# Reading a nanobody interface with a YlxR family protein

The starting design is a 124-residue nanobody that meets its target, a YlxR family protein from Actinomycetes, through all three CDR loops. No affinity has been measured here: structures and binding outcomes alike are computed predictions.

Target: MVIRTCVGCRQRADKSTLVRVVARREGTEWSVLPDARGTLPGRGAYLHPSPECLDLAIRRRAFGRALRVEGRLTTDALGALFAQNQDQST

Starting nanobody: QVQLVESGGGLVQAGGSLRLSCAASERTLSYYNVGWFRQAPGKEREFVAAIYSGDDSTDYADSVKGRFTISRDNNKNTISLQMNSLKPEDTAVYYCAAWLTRAPPRDRSGYFHWGQGTQVTVSS

Predicted structure:
């Protein structure tokens, strides 16, 4: 079991329950993108795949610090992916 | 918000073939690990096949290896399951699933998005 800290809620969790994200330069800004397989290069950060943890990470400006990038940063891709699901797990 | 819609189910004779498709509502499916699960009446939903984000590596349940092939078409934001040499025991509702966590698909402990399912019936 490998433990990581969610950059949103700051709780320690099994890495397998977290989403790895990386920064990619897109034009004049950085985009925070998910890395579901964990194979993308670069520095990564981890968070729960929930709107609450995403909002916390944004409000705390955690992505720039954790991913070691400076400048304009967008999390739009994560917001679209983490939008509320109906909790239809079986 | 990702929404998954399965298609391609139907009735087929044993030994036949069928191709299932799963389409996402947006161009977001390429970020996900995606796969197929199935559920026969009175049984638990079971893993069938997965294709992983990034490297598109694949994984299959032992019961379908050599007969089923999962593939991803990022241009159409879809995944497909080609099912050959079908057997009556393959009869089930087949569900498309997508997940962003690193949990193994057989564990099902991660956050999964599910489609509504498509019926496959294999007659003798």
């Amino acid at each position: 079991m490998v433990i990581r800290t969610c950059v949103g809620c700051r709780q320690r969790a099994d890495k397998s329950t977290l989403v790895r994200v990386v920064a990619r330069r897109e034009g004049t800004e950085w985009s925070v993108l998910p890395d579901a397989r964990g194979t993308l290069p670069g520095r990564g950060a981890y968070l729960h795949p929930s709107p609450e943890c995403l909002d916390l990470a944004i409000r705390r400006r955690a992505f720039g610090r954790a991913l070691r990038v400076e400048g304009r940063l967008t999390t739009d891709a994560l917001g679209a992916l983490f939008a509320q699901n109906q909790d239809q797990s079986t | 918000q990702v929404q998954l819609v399965e298609s391609g189910g139907g009735l087929v004779q044993a030994g036949g073939s069928l191709r299932l498709s799963c389409a996402a509502s947006e161009r977001t499916l390429s970020y996900y690990n995606v796969g197929w699960f199935r559920q026969a009446p009175g049984k638990e939903r079971e893993f069938v096949a997965a294709i992983y984000s990034g490297d598109d590596s694949t994984d299959y349940a032992d019961s379908v290896k050599g007969r089923f092939t999962i593939s991803r078409d990022n241009n159409k934001n879809t995944i497909s399951l080609q099912m050959n040499s079908l057997k009556p025991e393959d009869t089930a509702v087949y569900y498309c699933a997508a997940w962003l966590t690193r949990a193994p698909p057989r564990d099902r402990s991660g956050y999964f998005h599910w489609g509504q399912g498509t019926q496959v019936t294999v007659s003798s």

Numbering runs sequentially along each chain, without an antibody scheme. Binder Y31, Y32 and L100 gather around a hydrophobic target patch of V19, L33, P34, L81 and F82. Binder N33 lies against target A36, CDR2 meets target R37, and the CDR3 backbone pairs with that of target S16.

Every replacement is made in the binder and judged against the parent sequence, the best design so far.

## 1. A103V

A103, in CDR3, shares a backbone hydrogen bond with target S16. Does A103V do anything to predicted binding?

Yes, it weakens it, and no reliable pose emerges. Valine's branched side chain may hinder the backbone pairing.

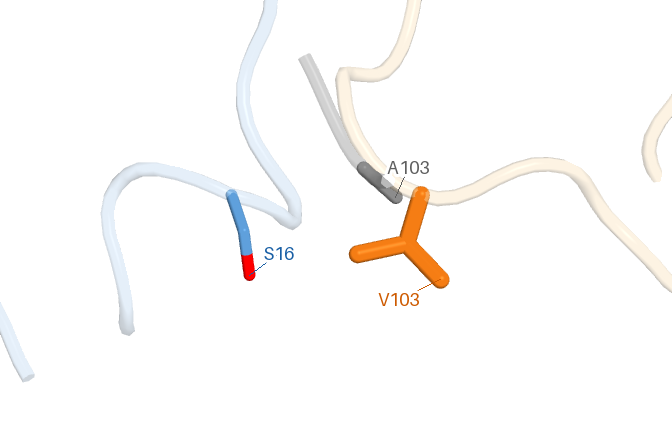
A103V beside target S16, with the old side chain gray, the new one orange and target residues blue. In every panel, a dashed line is a polar contact in that particular model; the text goes by what most predictions agree on, which may be fewer bonds.

## 2. L100P and A103K

L100, in CDR3, rests on target V19, P34, L81 and F82, while A103 pairs with target S16. Do these replacements make a weaker predicted binder?

Yes, weaker, with an uncertain pose. Proline could distort the loop and shorten its hydrophobic reach, though lysine may share the blame.

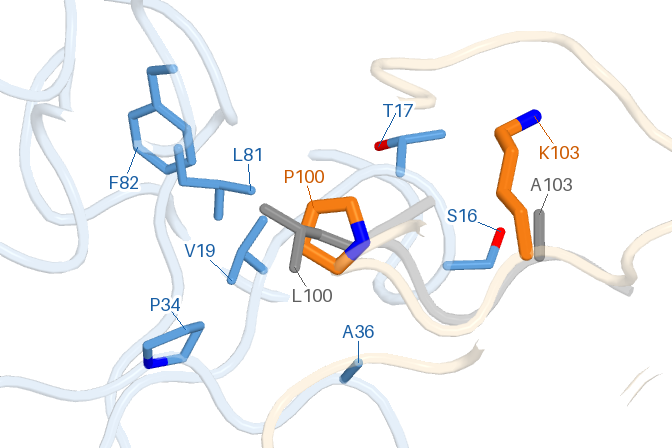
L100P and A103K with target S16, V19, P34, L81 and F82.

## 3. Y52L, S57G and R102Y

In CDR2, Y52 lies against target R37 and S57 hydrogen-bonds to it. CDR3's R102 pairs with the target S16 backbone, near target K15. Would this variant be a stronger or weaker candidate?

Weaker, the prediction suggests, and its placement is unresolved. Losing both the ring and the hydroxyl that hold target R37 is a plausible cause.

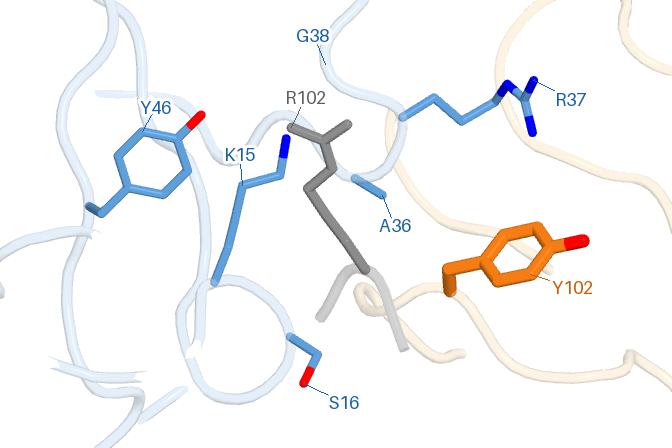
R102Y with target K15, S16 and R37.

## 4. Y52E and L100M

Y52 contacts target R37, and L100 sits in the hydrophobic patch. Do these replacements affect computed binding?

Yes, they weaken it, leaving no dependable pose. Glutamate could pair with arginine but lacks tyrosine's flat face, and flexible methionine may fit less snugly than leucine.

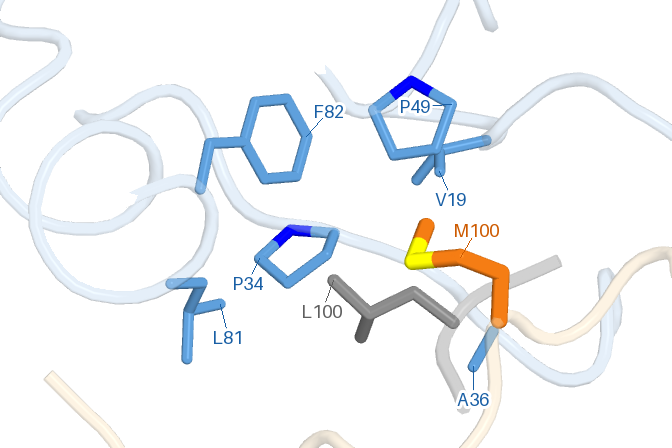
L100M, laid onto the earlier design's pose, with target V19, P34, L81 and F82.

## 5. Y31K and R102K

Y31, in CDR1, covers target L33, P34 and L81. R102 holds a positive charge near target K15. Is this variant predicted to bind more weakly?

Yes, and the model cannot place it confidently. Lysine probably covers the nonpolar surface poorly at 31, while preserving the like charge at 102.

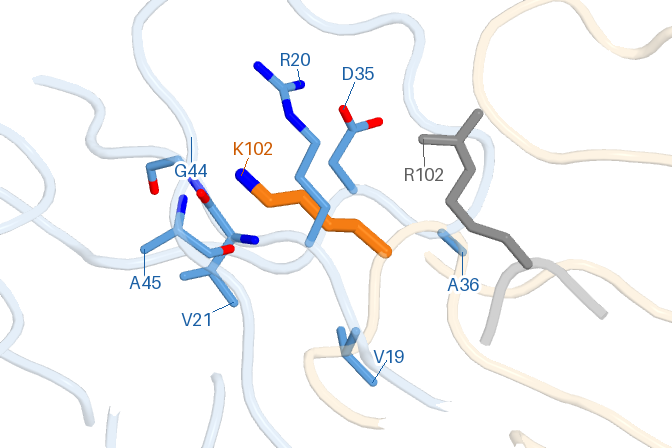
R102K, laid onto the earlier design's pose, with target V19, R20, D35 and A36.

## 6. L100I and R108N

L100 occupies the hydrophobic patch, whereas R108, also in CDR3, has no lasting target contact. Is this a stronger or weaker candidate?

Weaker, by the prediction, with no settled pose. Isoleucine branches nearer the backbone and may fit differently, but an indirect effect of R108N remains possible.

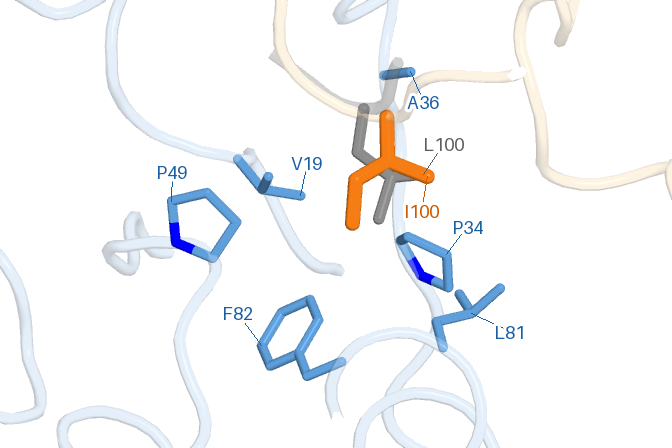
L100I with target V19, P34, L81 and F82.

## 7. T28V, R102S and F112L

T28 in CDR1 and F112 in CDR3 make no persistent target contact. R102 pairs with target S16 and sits near target K15. Do these replacements change predicted binding?

Yes, they strengthen it greatly. V28 reaches target L81, L112 meets target Q84, and S102 only grazes target K15, S16 and L18. Binder D55 now contacts target R37 and binder H113 hydrogen-bonds to the target L81 backbone, while binder Y111 leaves target P49.

Added packing and relief of charge repulsion could both help, though no replacement is tested alone. All three enter the parent sequence.

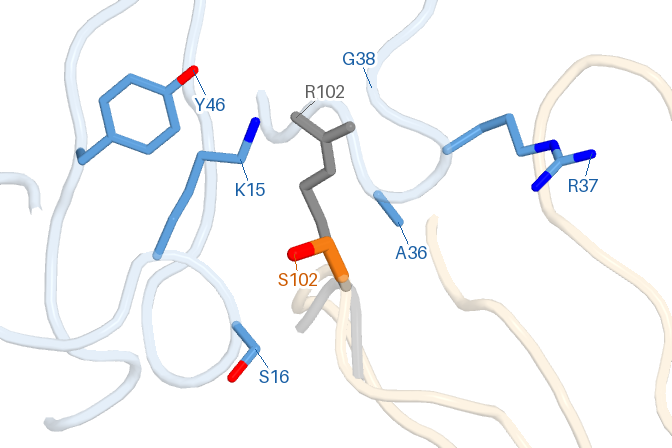
R102S with target K15, S16 and R37.

## 8. Y31F, Y32R and L112F

Y31 covers target L33, P34 and L81. Y32, its CDR1 neighbor, lies on target L81 and hydrogen-bonds to its backbone. L112 touches target Q84. Do these replacements make a weaker predicted binder?

Yes, far weaker, without a trustworthy pose. A charge beside target L81 is one suspect, but the three effects are entangled.

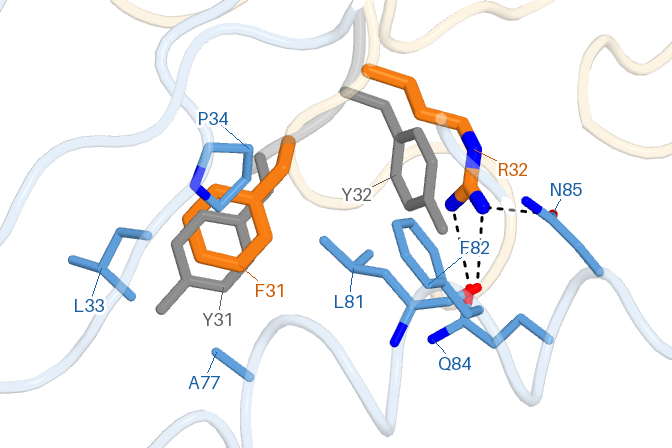
Y31F and Y32R with target L33, P34, L81 and F82.

## 9. Y32R

Here only Y32, with its packing and hydrogen bond to target L81, changes. Would this variant be a stronger or weaker candidate?

Much weaker, the model indicates, and again the pose is uncertain. Y32R alone suffices for a large loss, probably because charged arginine is a poor substitute for a ring against leucine.

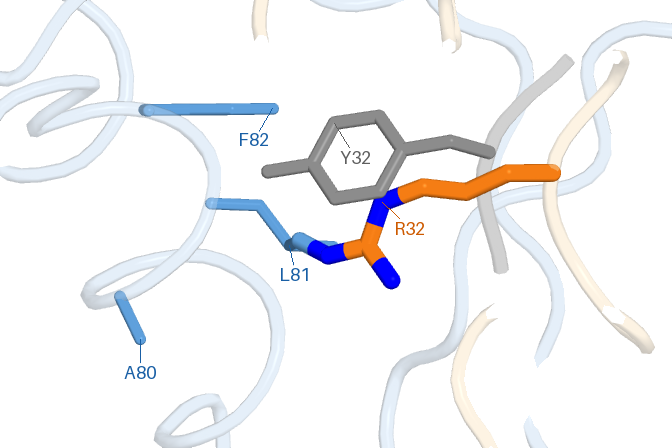
Y32R with target A80, L81 and F82.

## 10. L100F

In the current parent sequence, L100 contacts target V19, P34 and F82. Does L100F matter to predicted binding?

Yes, it weakens it sharply. F100 keeps target V19 and F82 and adds P49 and L81, but leaves P34. Binder S102 gains a backbone hydrogen bond with target L18, while binder Y32 loses its bond to target L81. The bulkier ring seems to shift the fit, and new contacts do not compensate.

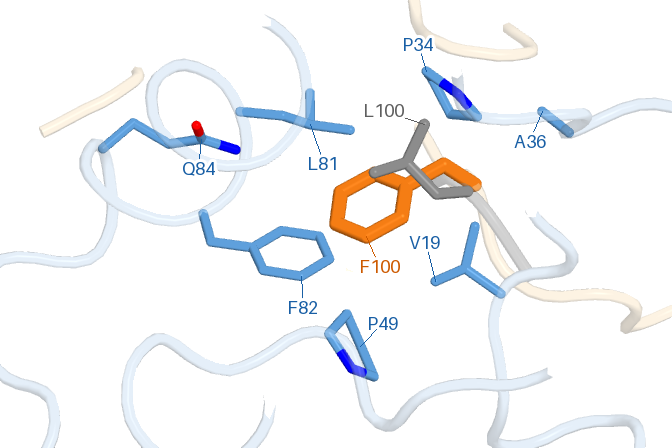
L100F with target V19, P34, P49, L81 and F82.

## 11. Y32G and L100F

Y32 holds target L81, and L100 rests on target V19, P34 and F82. Is this variant a weaker predicted binder?

Yes, far weaker. G32 makes no stable contact, and F100 touches only target L81. Binder V28 and N33 lose their partners, although binder V2 reaches target L81 and N85. Removing the ring at 32 evidently does not rescue F100, and CDR1 appears to slip away.

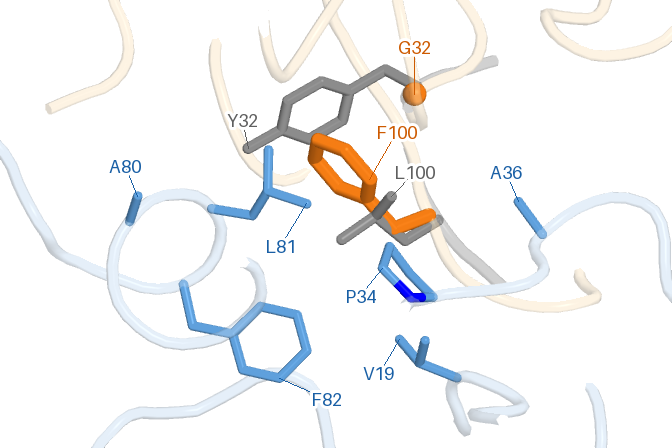
Y32G and L100F with target V19, P34, L81 and F82.

## 12. W99Q, L100V and L112E

In CDR3, W99 brushes target A36, L100 fills the hydrophobic patch and L112 meets target Q84. Would this be a stronger or weaker candidate?

Much weaker, as modelled. Q99 still skims target A36, V100 retains only target V19, and E112 loses contact. Binder R27 reaches target A80 and L81, but binder V28, Y32 and D55 all lose interactions. Valine may be too short, though the other replacements could contribute.

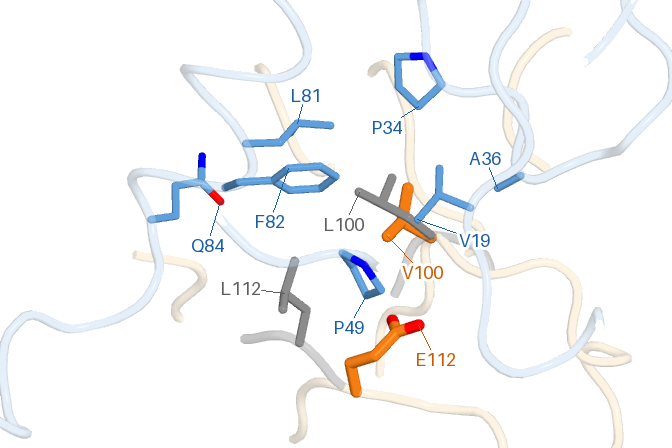
L100V and L112E with target V19, P34, F82 and Q84.

## 13. S53Y

S53, in CDR2, lightly touches target A36 and R37. Does S53Y do anything to computed binding?

Yes, it weakens it greatly. Y53 merely grazes target R37. Binder S102 and A103 gain contacts around target K15, S16 and L18, but binder V28 leaves target L81 and binder D55 leaves target R37. The large ring may tilt the nanobody.

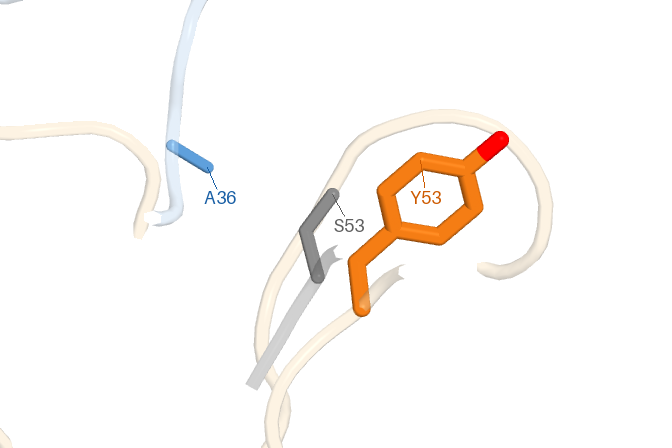
S53Y beside target A36.

## 14. S53D and L100Y

S53 skirts target A36 and R37, while L100 contacts target V19, P34 and F82. Do these replacements make a weaker predicted binder?

Yes, far weaker, with no convincing pose. Tyrosine may crowd the patch as phenylalanine seems to, and aspartate's own effect is unknown.

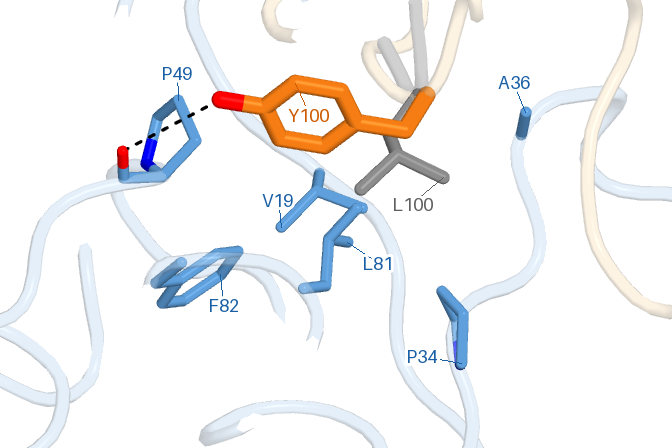
L100Y with target V19, P34, L81 and F82.

## 15. N33H

N33, in CDR1, lies against target A36 and hydrogen-bonds to its backbone. Would N33H give a stronger or weaker candidate?

Stronger, the prediction suggests. H33 keeps both interactions and also contacts target R37. Its ring probably adds packing surface while still supplying a polar nitrogen. N33H joins the parent sequence.

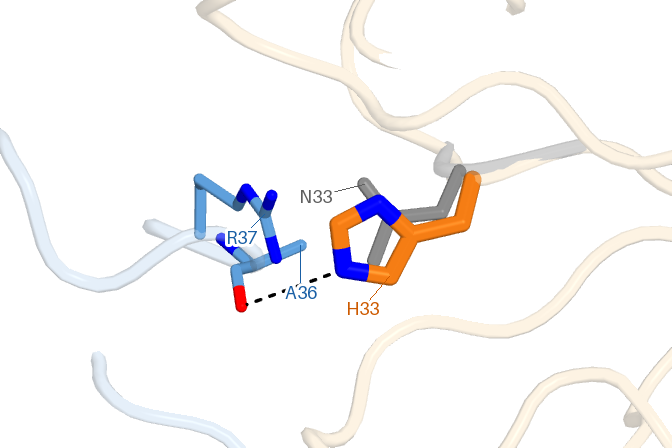
N33H with target A36 and R37.

## 16. Y32F and R106S

Y32 packs against target L81 and hydrogen-bonds to its backbone. R106, in CDR3, has no regular target contact. Do these replacements alter predicted binding?

Yes, they strengthen it. F32 keeps the packing without the hydrogen bond, S106 stays clear of the target, and binder L112 gains a backbone hydrogen bond to target Q84. The ring seems to matter more than the hydroxyl, though either replacement could explain the gain. Both are kept.

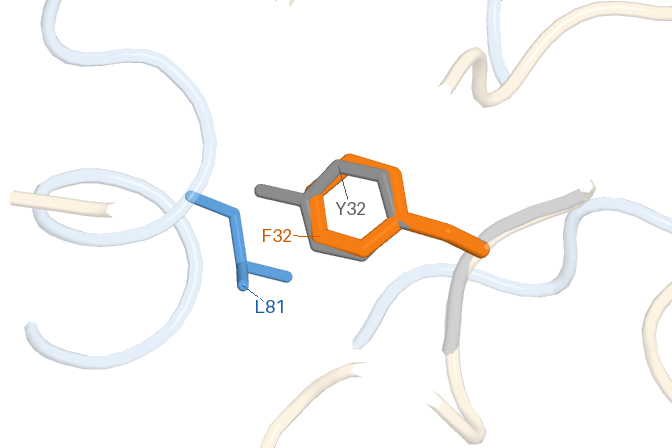
Y32F beside target L81.

## What this target wants

The best design carries T28V, Y32F, N33H, R102S, R106S and F112L. It has a confidently modelled interface and is predicted to bind far better than the start.

Final nanobody: QVQLVESGGGLVQAGGSLRLSCAASERVLSYFHVGWFRQAPGKEREFVAAIYSGDDSTDYADSVKGRFTISRDNNKNTISLQMNSLKPEDTAVYYCAAWLTSAPPSDRSGYLHWGQGTQVTVSS

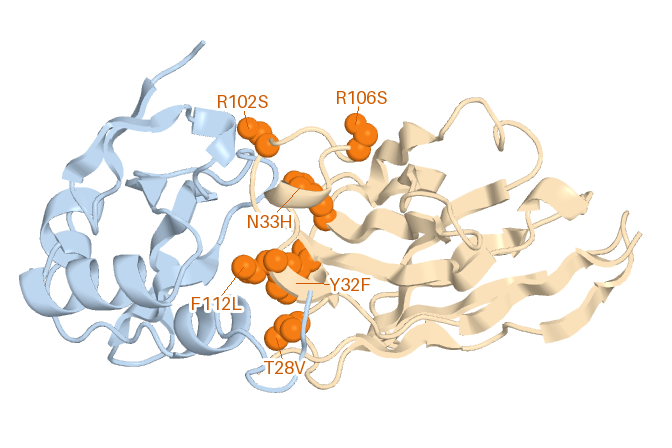
The final complex, with the target pale blue, the binder pale orange and side chains that differ from the start as orange spheres.

The predictions favor nonpolar cover for target L81, supplied by binder V2, V28, Y31 and F32. They favor leucine at binder 100, against target V19, P34 and F82. Every variant changing it fares worse, although only phenylalanine is tested alone.

Around target A36 and R37, the favored arrangement is binder H33 for packing and a hydrogen bond, Y52 for an aromatic face, D55 for a salt bridge and S57 for a hydrogen bond. Binder T101, L112 and H113 add hydrogen bonds at target S16, Q84 and L81, respectively.

The predictions argue against arginine or glycine at binder 32, a bulky ring at 53 or 100, and valine at 103. More tentatively, they favor a small, neutral residue at binder 102 over a positive charge near target K15.